Biochemist: What surface does this antibody Fv cover on its target, a bacterial DUF1854 domain-containing protein?

The target sequence is: MSFHLERDNFGRLVLIDAAGVRHVDVSPVQAFPLSEPGRHISILDAGGRELVSLDSLAGLDPRVRATLEAELAERMFVPEIVKIVNTPSEMEPSTWTVETDRGVVTFTVEGEDSIHLRDRGRVSIVDSHGIRYEIRDARKLDAHSRRVLEPYL

The starting heavy and light chains are: VH: EVQLVQSGAEVKKPGESLKISCKGSGYDFSSGSIGWVRQMPGKGLEWMGVIFPSLGLTRYSPSFQGQVTISADKSISTAYLQWSSLKASDTAMYYCARRSEVRDGNRRRRAWDVWGKGTTVTVSS VL: QSVLTQPPSASGTPGQRVTISCSGSSSNIGNNYVYWYQQLPGTAPKLFIYRNNNRPSGVPDRFSGSKSGTSASLAISGLRSEDEADYYCAATINSPSDLVFGTGTKVTVL

Predicted complex (target, then binder):
């Protein structure tokens, strides 16, 4: 696999392919970030098209690997919830099953102190293990997800 | 200080329309929810429904679905309860309430703890 | 409309303990939090108990709540004349934001 990574003057991730073509603002993603971390990695262009597919990070140039590990860790820092699948109990603690931009997860919410309304409809949720999730705009969620959130808003 | 200020008493005839208001102050109105409660003369409290201004969501108790309209105007921090055609049986006290964080020392918990003083609606011929 | 059942009245002399029951079902009290409100004559309800047994700041500790199965109870120990009021239990039903109230109990201080 022959490609290089760098950052431009604006901090954007740039992929230089085997032909020397520069692809600006690329995004590494993992198919299974929770169950198979460090495996099944894609590097997408700005339009979401796959430029590179990797089975794992093993065997990459050390600088490329370090760059990808840092970028993947940053993107895993705050998963985005796009839908709440179940109807969590009002009584605490409660179990939440959600769809995120990184897959479906199930976690425990200890109480109302773990759910915070931010500006412009953003909501942050911290699970019982301290993992943080964000809803970008609760107002744009499906009706069921909005109904689940309403007691916390 | 968080407050809900309700519009003044109303005396109406059957068939007239009416819109009463509940203005919130001392908090971000778009956060949280406003509920409406009816209390008929000499009777208990009845939950009518709720509006969530931040979500654009309104829900009604089954007994009140189709009987009233709950709405809000976020630009003036005001929730409304509205009838298109009043009946004598609509004679009651109407409270609005806010679900907010109740102070209990160590924990922040939400409950319907802030209430307006109520709006008396009298419907008689 | 679903309601929670309370005795219509309760009474005691100053210093006595008065209890008020609140009976519901699995769809409300059984699976959800219980709240209690005091309503003094001519005033809006005031929250006295939230989440089954917690008191907001400013509510005297002689007021206590409990929940067992599909029933809840409010106890007033050391009854005082200012406790003469109507008391309502409440719980969620079907949805966390849809409340149902009890039928109300008038407490009289003799």
């Amino acid at each position: 696999m022959s490609f290089h990574l760098e950052r431009d003057n604006f901090g954007r991730l740039v992929l230089i392919d085997a032909a020397g073509v520069r692809h600006v603002d690329v995004s590494p993603v993992q198919a299974f970030p929770l169950s198979e971390p460090g495996r099944h990695i894609s590097i997408l262009d700005a339009g979401g098209r796959e430029l590179v597919s990797l089975d794992s990070l093993a065997g990459l140039d050390p600088r490329v690997r370090a760059t990808l590990e840092a970028e993947l860790a940053e993107r895993m820092f705050v998963p985005e919830i796009v839908k709440i699948v179940n109807t969590p109990s009002e009584m605490e603690p409660s179990t939440w099953t959600v769809e995120t931009d990184r897959g479906v997860v199930t976690f425990t919410v200890e109480g109302e102190d773990s759910i915070h309304l931010r500006d412009r409809g953003r909501v942050s949720i911290v699970d019982s293990h301290g993992i943080r999730y964000e809803i970008r705009d609760a107002r744009k969620l499906d009706a069921h997800s909005r109904r689940v959130l309403e007691p916390y808003l | 200080e968080v407050q809900l200020v309700q519009s003044g008493a109303e005396v109406k005839k059957p068939g007239e329309s009416l819109k009463i208001s509940c203005k919130g102050s001392g908090y971000d109105f778009s956060s949280g929810s406003i509920g409406w409660v009816r209390q008929m003369p000499g009777k208990g409290l009845e939950w009518m429904g709720v509006i969530f201004p931040s979500l654009g969501l309104t829900r009604y108790s089954p007994s009140f679905q189709g009987q009233v309209t709950i709405s809000a105007d976020k630009s003036i921090s005001t929730a409304y309860l509205q009838w298109s055609s009043l009946k004598a049986s609509d004679t009651a006290m109407y409270y609005c309430a806010r679900r907010s964080e109740v102070r209990d020392g160590n924990r922040r918990r939400r409950a319907w703890d802030v209430w307006g003083k109520g709006t008396t609606v009298t419907v008689s011929s | 409309q679903s309601v929670l059942t309370q005795p219509p009245s309760a009474s005691g002399t100053p210093g006595q303990r008065v209890t008020i029951s609140c009976s519901g079902s699995s769809s409300n009290i059984g699976n959800n939090y219980v709240y209690w409100y005091q309503q003094l004559p001519g005033t809006a309800p005031k929250l006295f108990i939230y989440r089954n047994n917690n008191r907001p700041s400013g509510v005297p500790d002689r007021f206590s709540g409990s929940k067992s199965g599909t029933s809840a109870s409010l106890a007033i120990s050391g009854l005082r004349s200012e406790d003469e009021a109507d008391y309502y239990c409440a719980a969620t039903i079907n949805s966390p934001s849809d409340l149902v109230f009890g039928t109300g109990t008038k407490v009289t201080v003799l």

Structural biologist: It covers an acidic patch formed by target E90, E92, E112 and D113, along with the C-terminal stretch from R146 to L153, which is largely helical. Numbering is sequential along each chain and follows no antibody scheme. The structures are computed, and each binding change is a model's assessment of that variant's interface, so nothing here is measured.

Biochemist: Take heavy R110F with light Y33K and S95M. Heavy R110 hydrogen-bonds to target E112 and the Y152 backbone. Light Y33 rests on target E90 and M91 and bonds to the E92 backbone, while light S95 bonds to target E150. Is the combination neutral for binding?

Structural biologist: No, it's predicted to be detrimental. The variant can't be placed reliably, so its contacts are unknown. Lost hydrogen bonds may contribute, but no single change can be blamed.

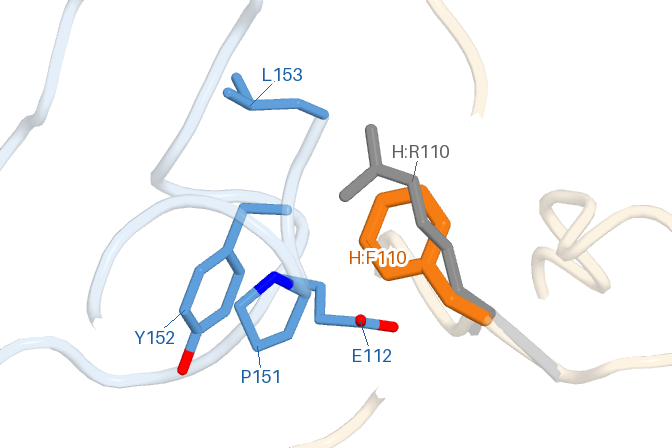
Heavy R110F is laid onto the template's pose by target E112, P151, Y152 and L153, with the old side chain gray, the new one orange and target residues blue. Dashes in these pictures mark polar contacts in a single prediction; the text counts only contacts that most of the models share.

Biochemist: Next come heavy L55R and R110N with light N31Y. Heavy L55 nestles among target A138, R139, R146, E150 and L153, heavy R110 holds target E112 and Y152, and light N31 grazes target M91. Is this variant a stronger binder?

Structural biologist: No, it's modelled as far weaker, with no dependable pose. An arginine at heavy 55 might be repelled by target R139 and R146, though losing heavy R110 could matter as much.

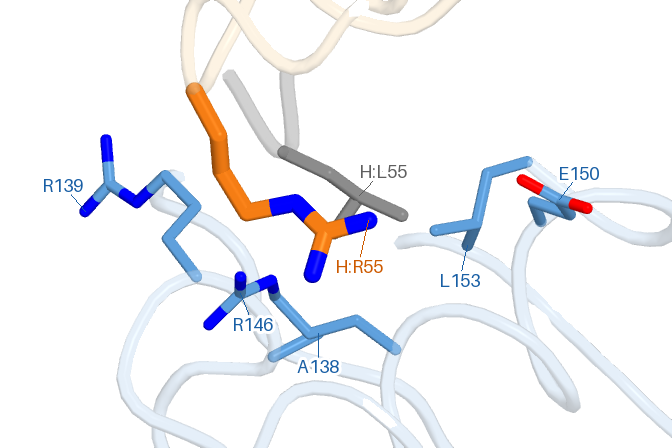
Heavy L55R is overlaid on the template's pose among target A138, R139, R146, E150 and L153.

Biochemist: Heavy S31 brushes target L117 and L153, heavy R109 forms a salt bridge with target E92, and light R51 pairs with both E92 and E112. What is the net effect of heavy S31G and R109M with light R51G?

Structural biologist: A net loss in predicted binding. The new contacts are uncertain, but removing two positive charges beside the acidic patch is a plausible cause.

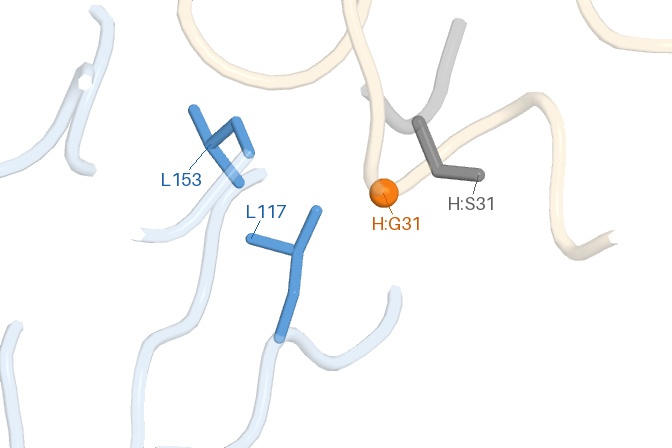
Heavy S31G is shown beside target L117 and L153.

Biochemist: Consider heavy D104S and R109H with light I93L. Only heavy R109 has a steady partner, target E92. Are these changes neutral?

Structural biologist: Yes, neutral in the prediction, so the starting design remains the template. Heavy H109 loses the salt bridge and just reaches target E112, light L93 grazes target E90, and heavy S104 makes no lasting contact. That bridge seems dispensable here, perhaps because removing heavy D104 preserves the loop's net charge.

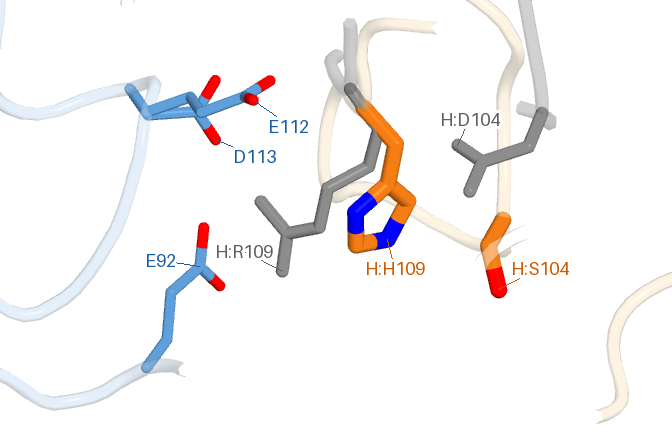
Heavy R109H and D104S appear with target E92, E112 and D113.

Biochemist: Does heavy R109Y alone, replacing the arginine paired with target E92, make a stronger binder?

Structural biologist: No, it's expected to be weaker, and its placement is unclear. In this template, the loop may miss the charge or struggle to accommodate the ring.

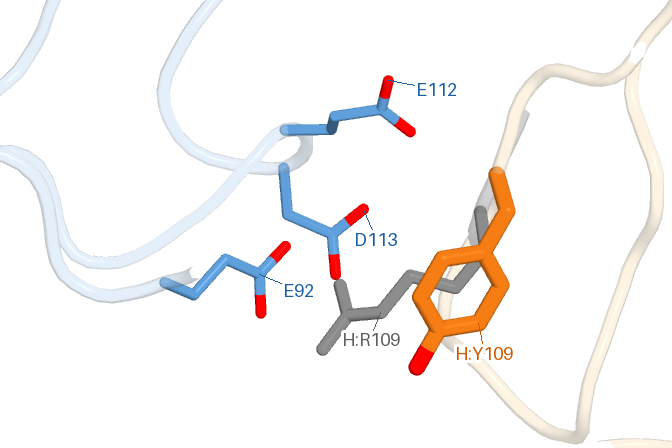
Heavy R109Y is drawn near target E92, E112 and D113.

Biochemist: Light N32 only skims target E90 and M91. What is the net effect of light N32M?

Structural biologist: A net loss in computed binding, without a reliable pose. Such faint starting contacts don't explain it.

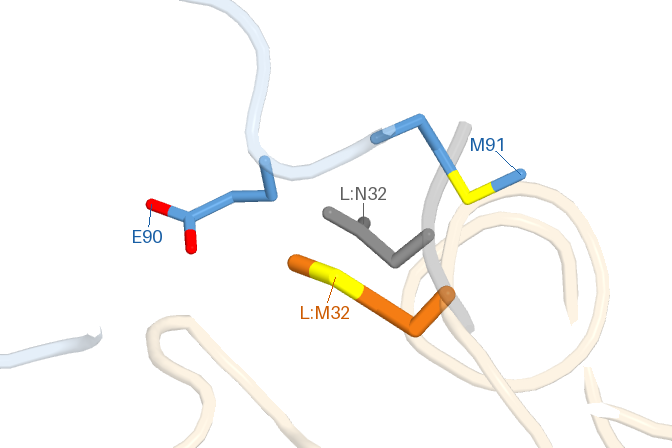
Light N32M is shown with target E90 and M91.

Biochemist: Now take heavy R108S, R109H and W112M. Heavy R108 brushes target E112 and D113, heavy R109 pairs with target E92, and heavy W112 has no consistent target contact. Is that set neutral?

Structural biologist: No, it's predicted to be very detrimental, and no clear binding arrangement emerges. Heavy R109H is tolerated in other company, so I suspect the greater loss of positive charge, or a role for the tryptophan in supporting the loop.

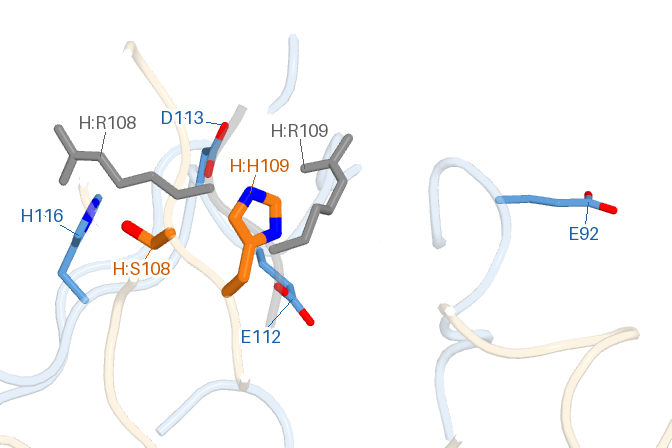
Heavy R109H and R108S appear beside target E92, E112, D113 and H116.

Biochemist: Heavy R109K puts lysine in place of that partner of target E92. Is this a stronger binder?

Structural biologist: No, it's modelled to bind about as well, and the template keeps its arginine. Lysine makes the same salt bridge, probably because it too carries a positive charge on a long, flexible side chain.

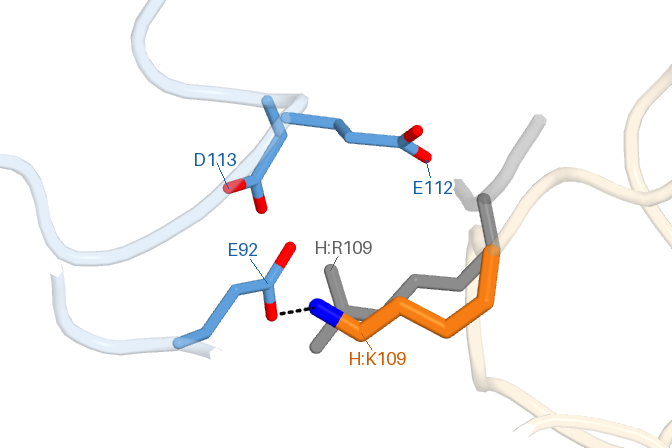
Heavy R109K is shown near target E92, E112 and D113.

Biochemist: Heavy L55 lies against target R146, E150 and their neighbors. Heavy R99 pairs with target E112, touches P151 and bonds to its backbone, while heavy R108 skims target E112 and D113. What is the net effect of heavy L55E, R99G and R108K?

Structural biologist: A predicted net loss, with the geometry unresolved. Glutamate would put a negative charge near target E150, and glycine cannot make heavy R99's side-chain bonds. Either could contribute, but the three changes aren't separated.

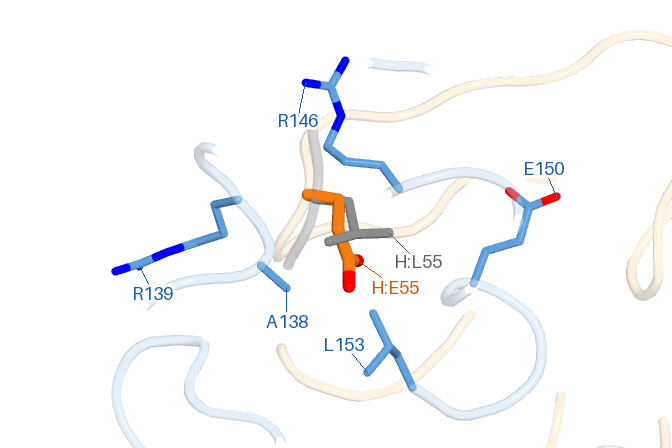
Heavy L55E is superimposed on the template's pose with target A138, R139, R146, E150 and L153.

Biochemist: Heavy R110 leans on target E112 and bonds to it through its own backbone, while its side chain reaches the target Y152 backbone. Is heavy R110I by itself neutral?

Structural biologist: No, the computed effect is severely detrimental. There's no trustworthy pose, but this isolates the position. Short, branched isoleucine has no side-chain hydrogen-bond donor, which suggests that arginine's reach and polar, charged tip matter here.

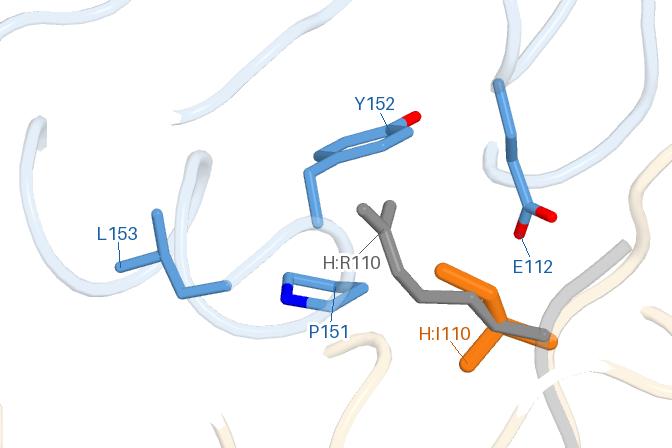
Heavy R110I is drawn with target E112, P151, Y152 and L153.

Biochemist: Light S97 sits against target E150 and hydrogen-bonds to it. Is the light S97G variant a stronger binder?

Structural biologist: Yes, it's predicted to be far stronger, and it becomes the template. Light G97 merely grazes target P151, but the heavy chain gains contacts: S33 bonds to target E150, F52 meets target L153, and the G56 backbone bonds to target R146. Heavy R99 loses its salt bridge to target E112 and its bond to the P151 backbone. Removing the serine side chain may let the target helix settle against the heavy chain.

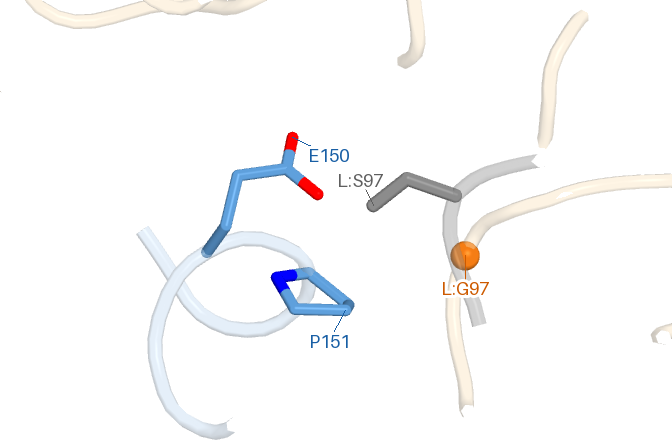
Light S97G is shown beside target E150 and P151.

Biochemist: In this template, light N31 makes glancing contact with target S89 and M91. What is the net effect of light N31G?

Structural biologist: Essentially no net effect is predicted, so it isn't carried forward. Glycine keeps the same faint contacts, and heavy R109 gains a salt bridge to target E92 without evident benefit. The asparagine side chain probably contributes little.

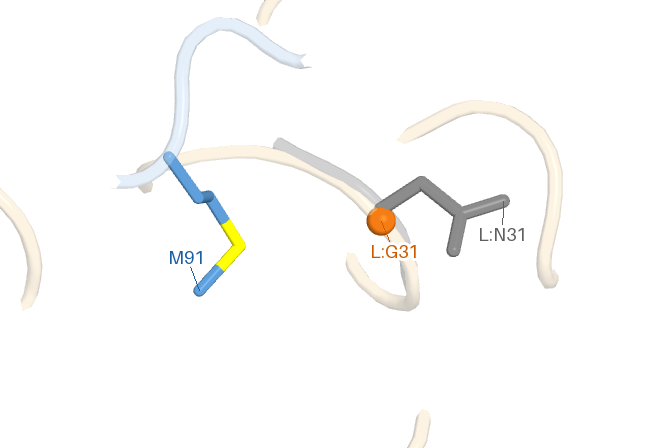
Light N31G appears next to target M91.

Biochemist: In the template, heavy R99 now pairs with target E150 and rests on P151, heavy R109 just reaches target E112, and light Y35 brushes target E90. Is combining heavy R99Q and R109N with light Y35E neutral?

Structural biologist: No, it's expected to be highly detrimental, and the complex is poorly defined. Removing two positive charges and adding a negative one probably suits this acidic surface badly.

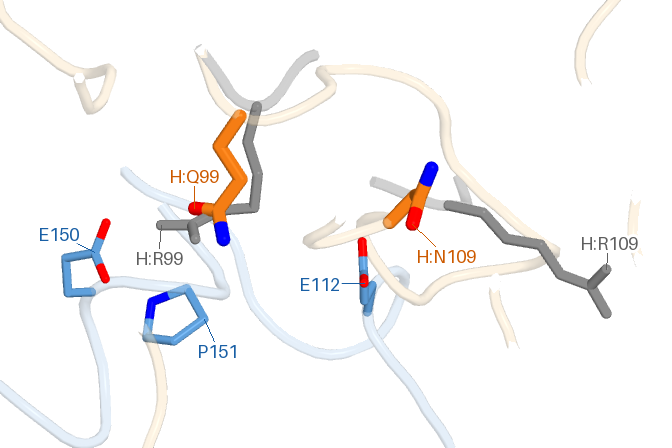
Heavy R99Q and R109N are laid onto the template's pose near target E112, E150 and P151.

Biochemist: Heavy P53 has no steady target contact, while heavy N106 and R109 skim target D113 and E112, respectively. Do heavy P53F, N106G and R109Y give a stronger binder?

Structural biologist: Yes, stronger in the prediction, and this becomes the template. The new residues make only marginal contacts: heavy F53 with target E150, heavy G106 with target D113, and heavy Y109 with target E92 and E112.

Nearby, heavy F52 shifts from target L153 to P151, and heavy S54 settles on target L153 and bonds through its backbone to E150. Hydrogen bonds from heavy S33 to target E150 and from the heavy L55 backbone to target R146 disappear. Replacing proline may reshape CDR-H2, but no change earns the credit alone. Heavy R109Y is unfavorable by itself in the starting design, so its cost may be outweighed here or depend on its surroundings.

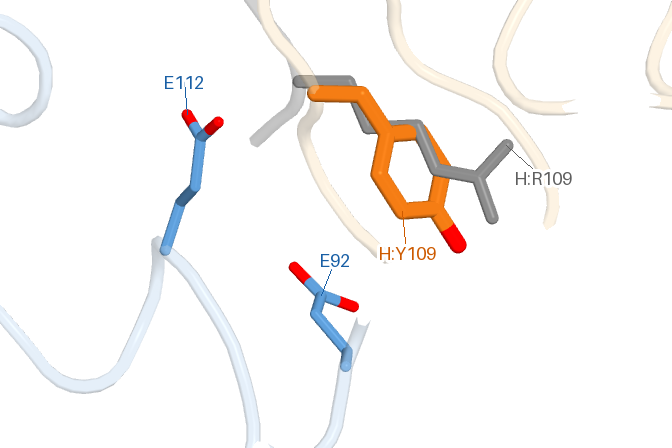
Heavy R109Y is shown with target E92 and E112.

Biochemist: Which design comes out best overall?

Structural biologist: The one carrying light S97G and heavy P53F, N106G and R109Y. Its predicted binding is far better than the starting design's, though confidence in the interface is only moderate.

Its sequences are: VH: EVQLVQSGAEVKKPGESLKISCKGSGYDFSSGSIGWVRQMPGKGLEWMGVIFFSLGLTRYSPSFQGQVTISADKSISTAYLQWSSLKASDTAMYYCARRSEVRDGGRRYRAWDVWGKGTTVTVSS VL: QSVLTQPPSASGTPGQRVTISCSGSSSNIGNNYVYWYQQLPGTAPKLFIYRNNNRPSGVPDRFSGSKSGTSASLAISGLRSEDEADYYCAATINSPGDLVFGTGTKVTVL

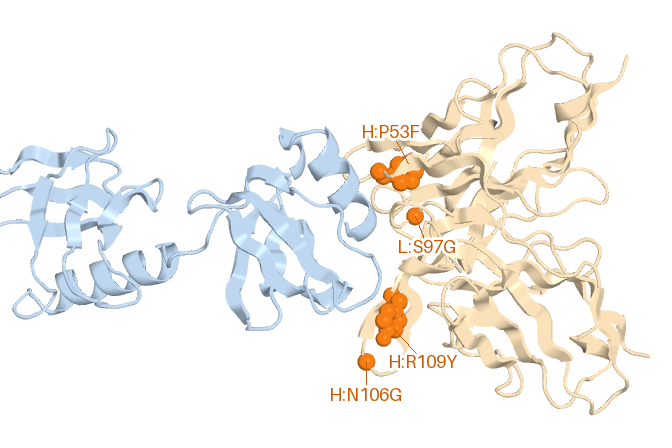
The whole final complex shows the target in pale blue and the binder in pale orange, with side chains that differ from the start as orange spheres.

Biochemist: So what does this target want from a binder?

Structural biologist: The predictions favor positive side chains facing the acidic patch. Heavy R107 and light R51 pair with target E92, heavy R108 with target D113, and heavy R110 with target E112. Heavy R99 and R110 also bond to the target backbone at P151 and Y152, respectively. The case for arginine is clearest at heavy 110, while heavy 109 is more adaptable.

Around the target's C-terminal helix, they favor hydrophobic packing from heavy F52, L55 and L57, with the CDR-H2 backbone bonding to target E150 and a glycine at light 97. Light Y33, T92 and P96 cover target E90, with the tyrosine also lying against target M91.

They argue against isoleucine at heavy 110 and methionine at light 32. Less directly, since the evidence comes from combined changes, they discourage a charge at heavy 55 and stripping several positive charges from the loops that face the target's acids.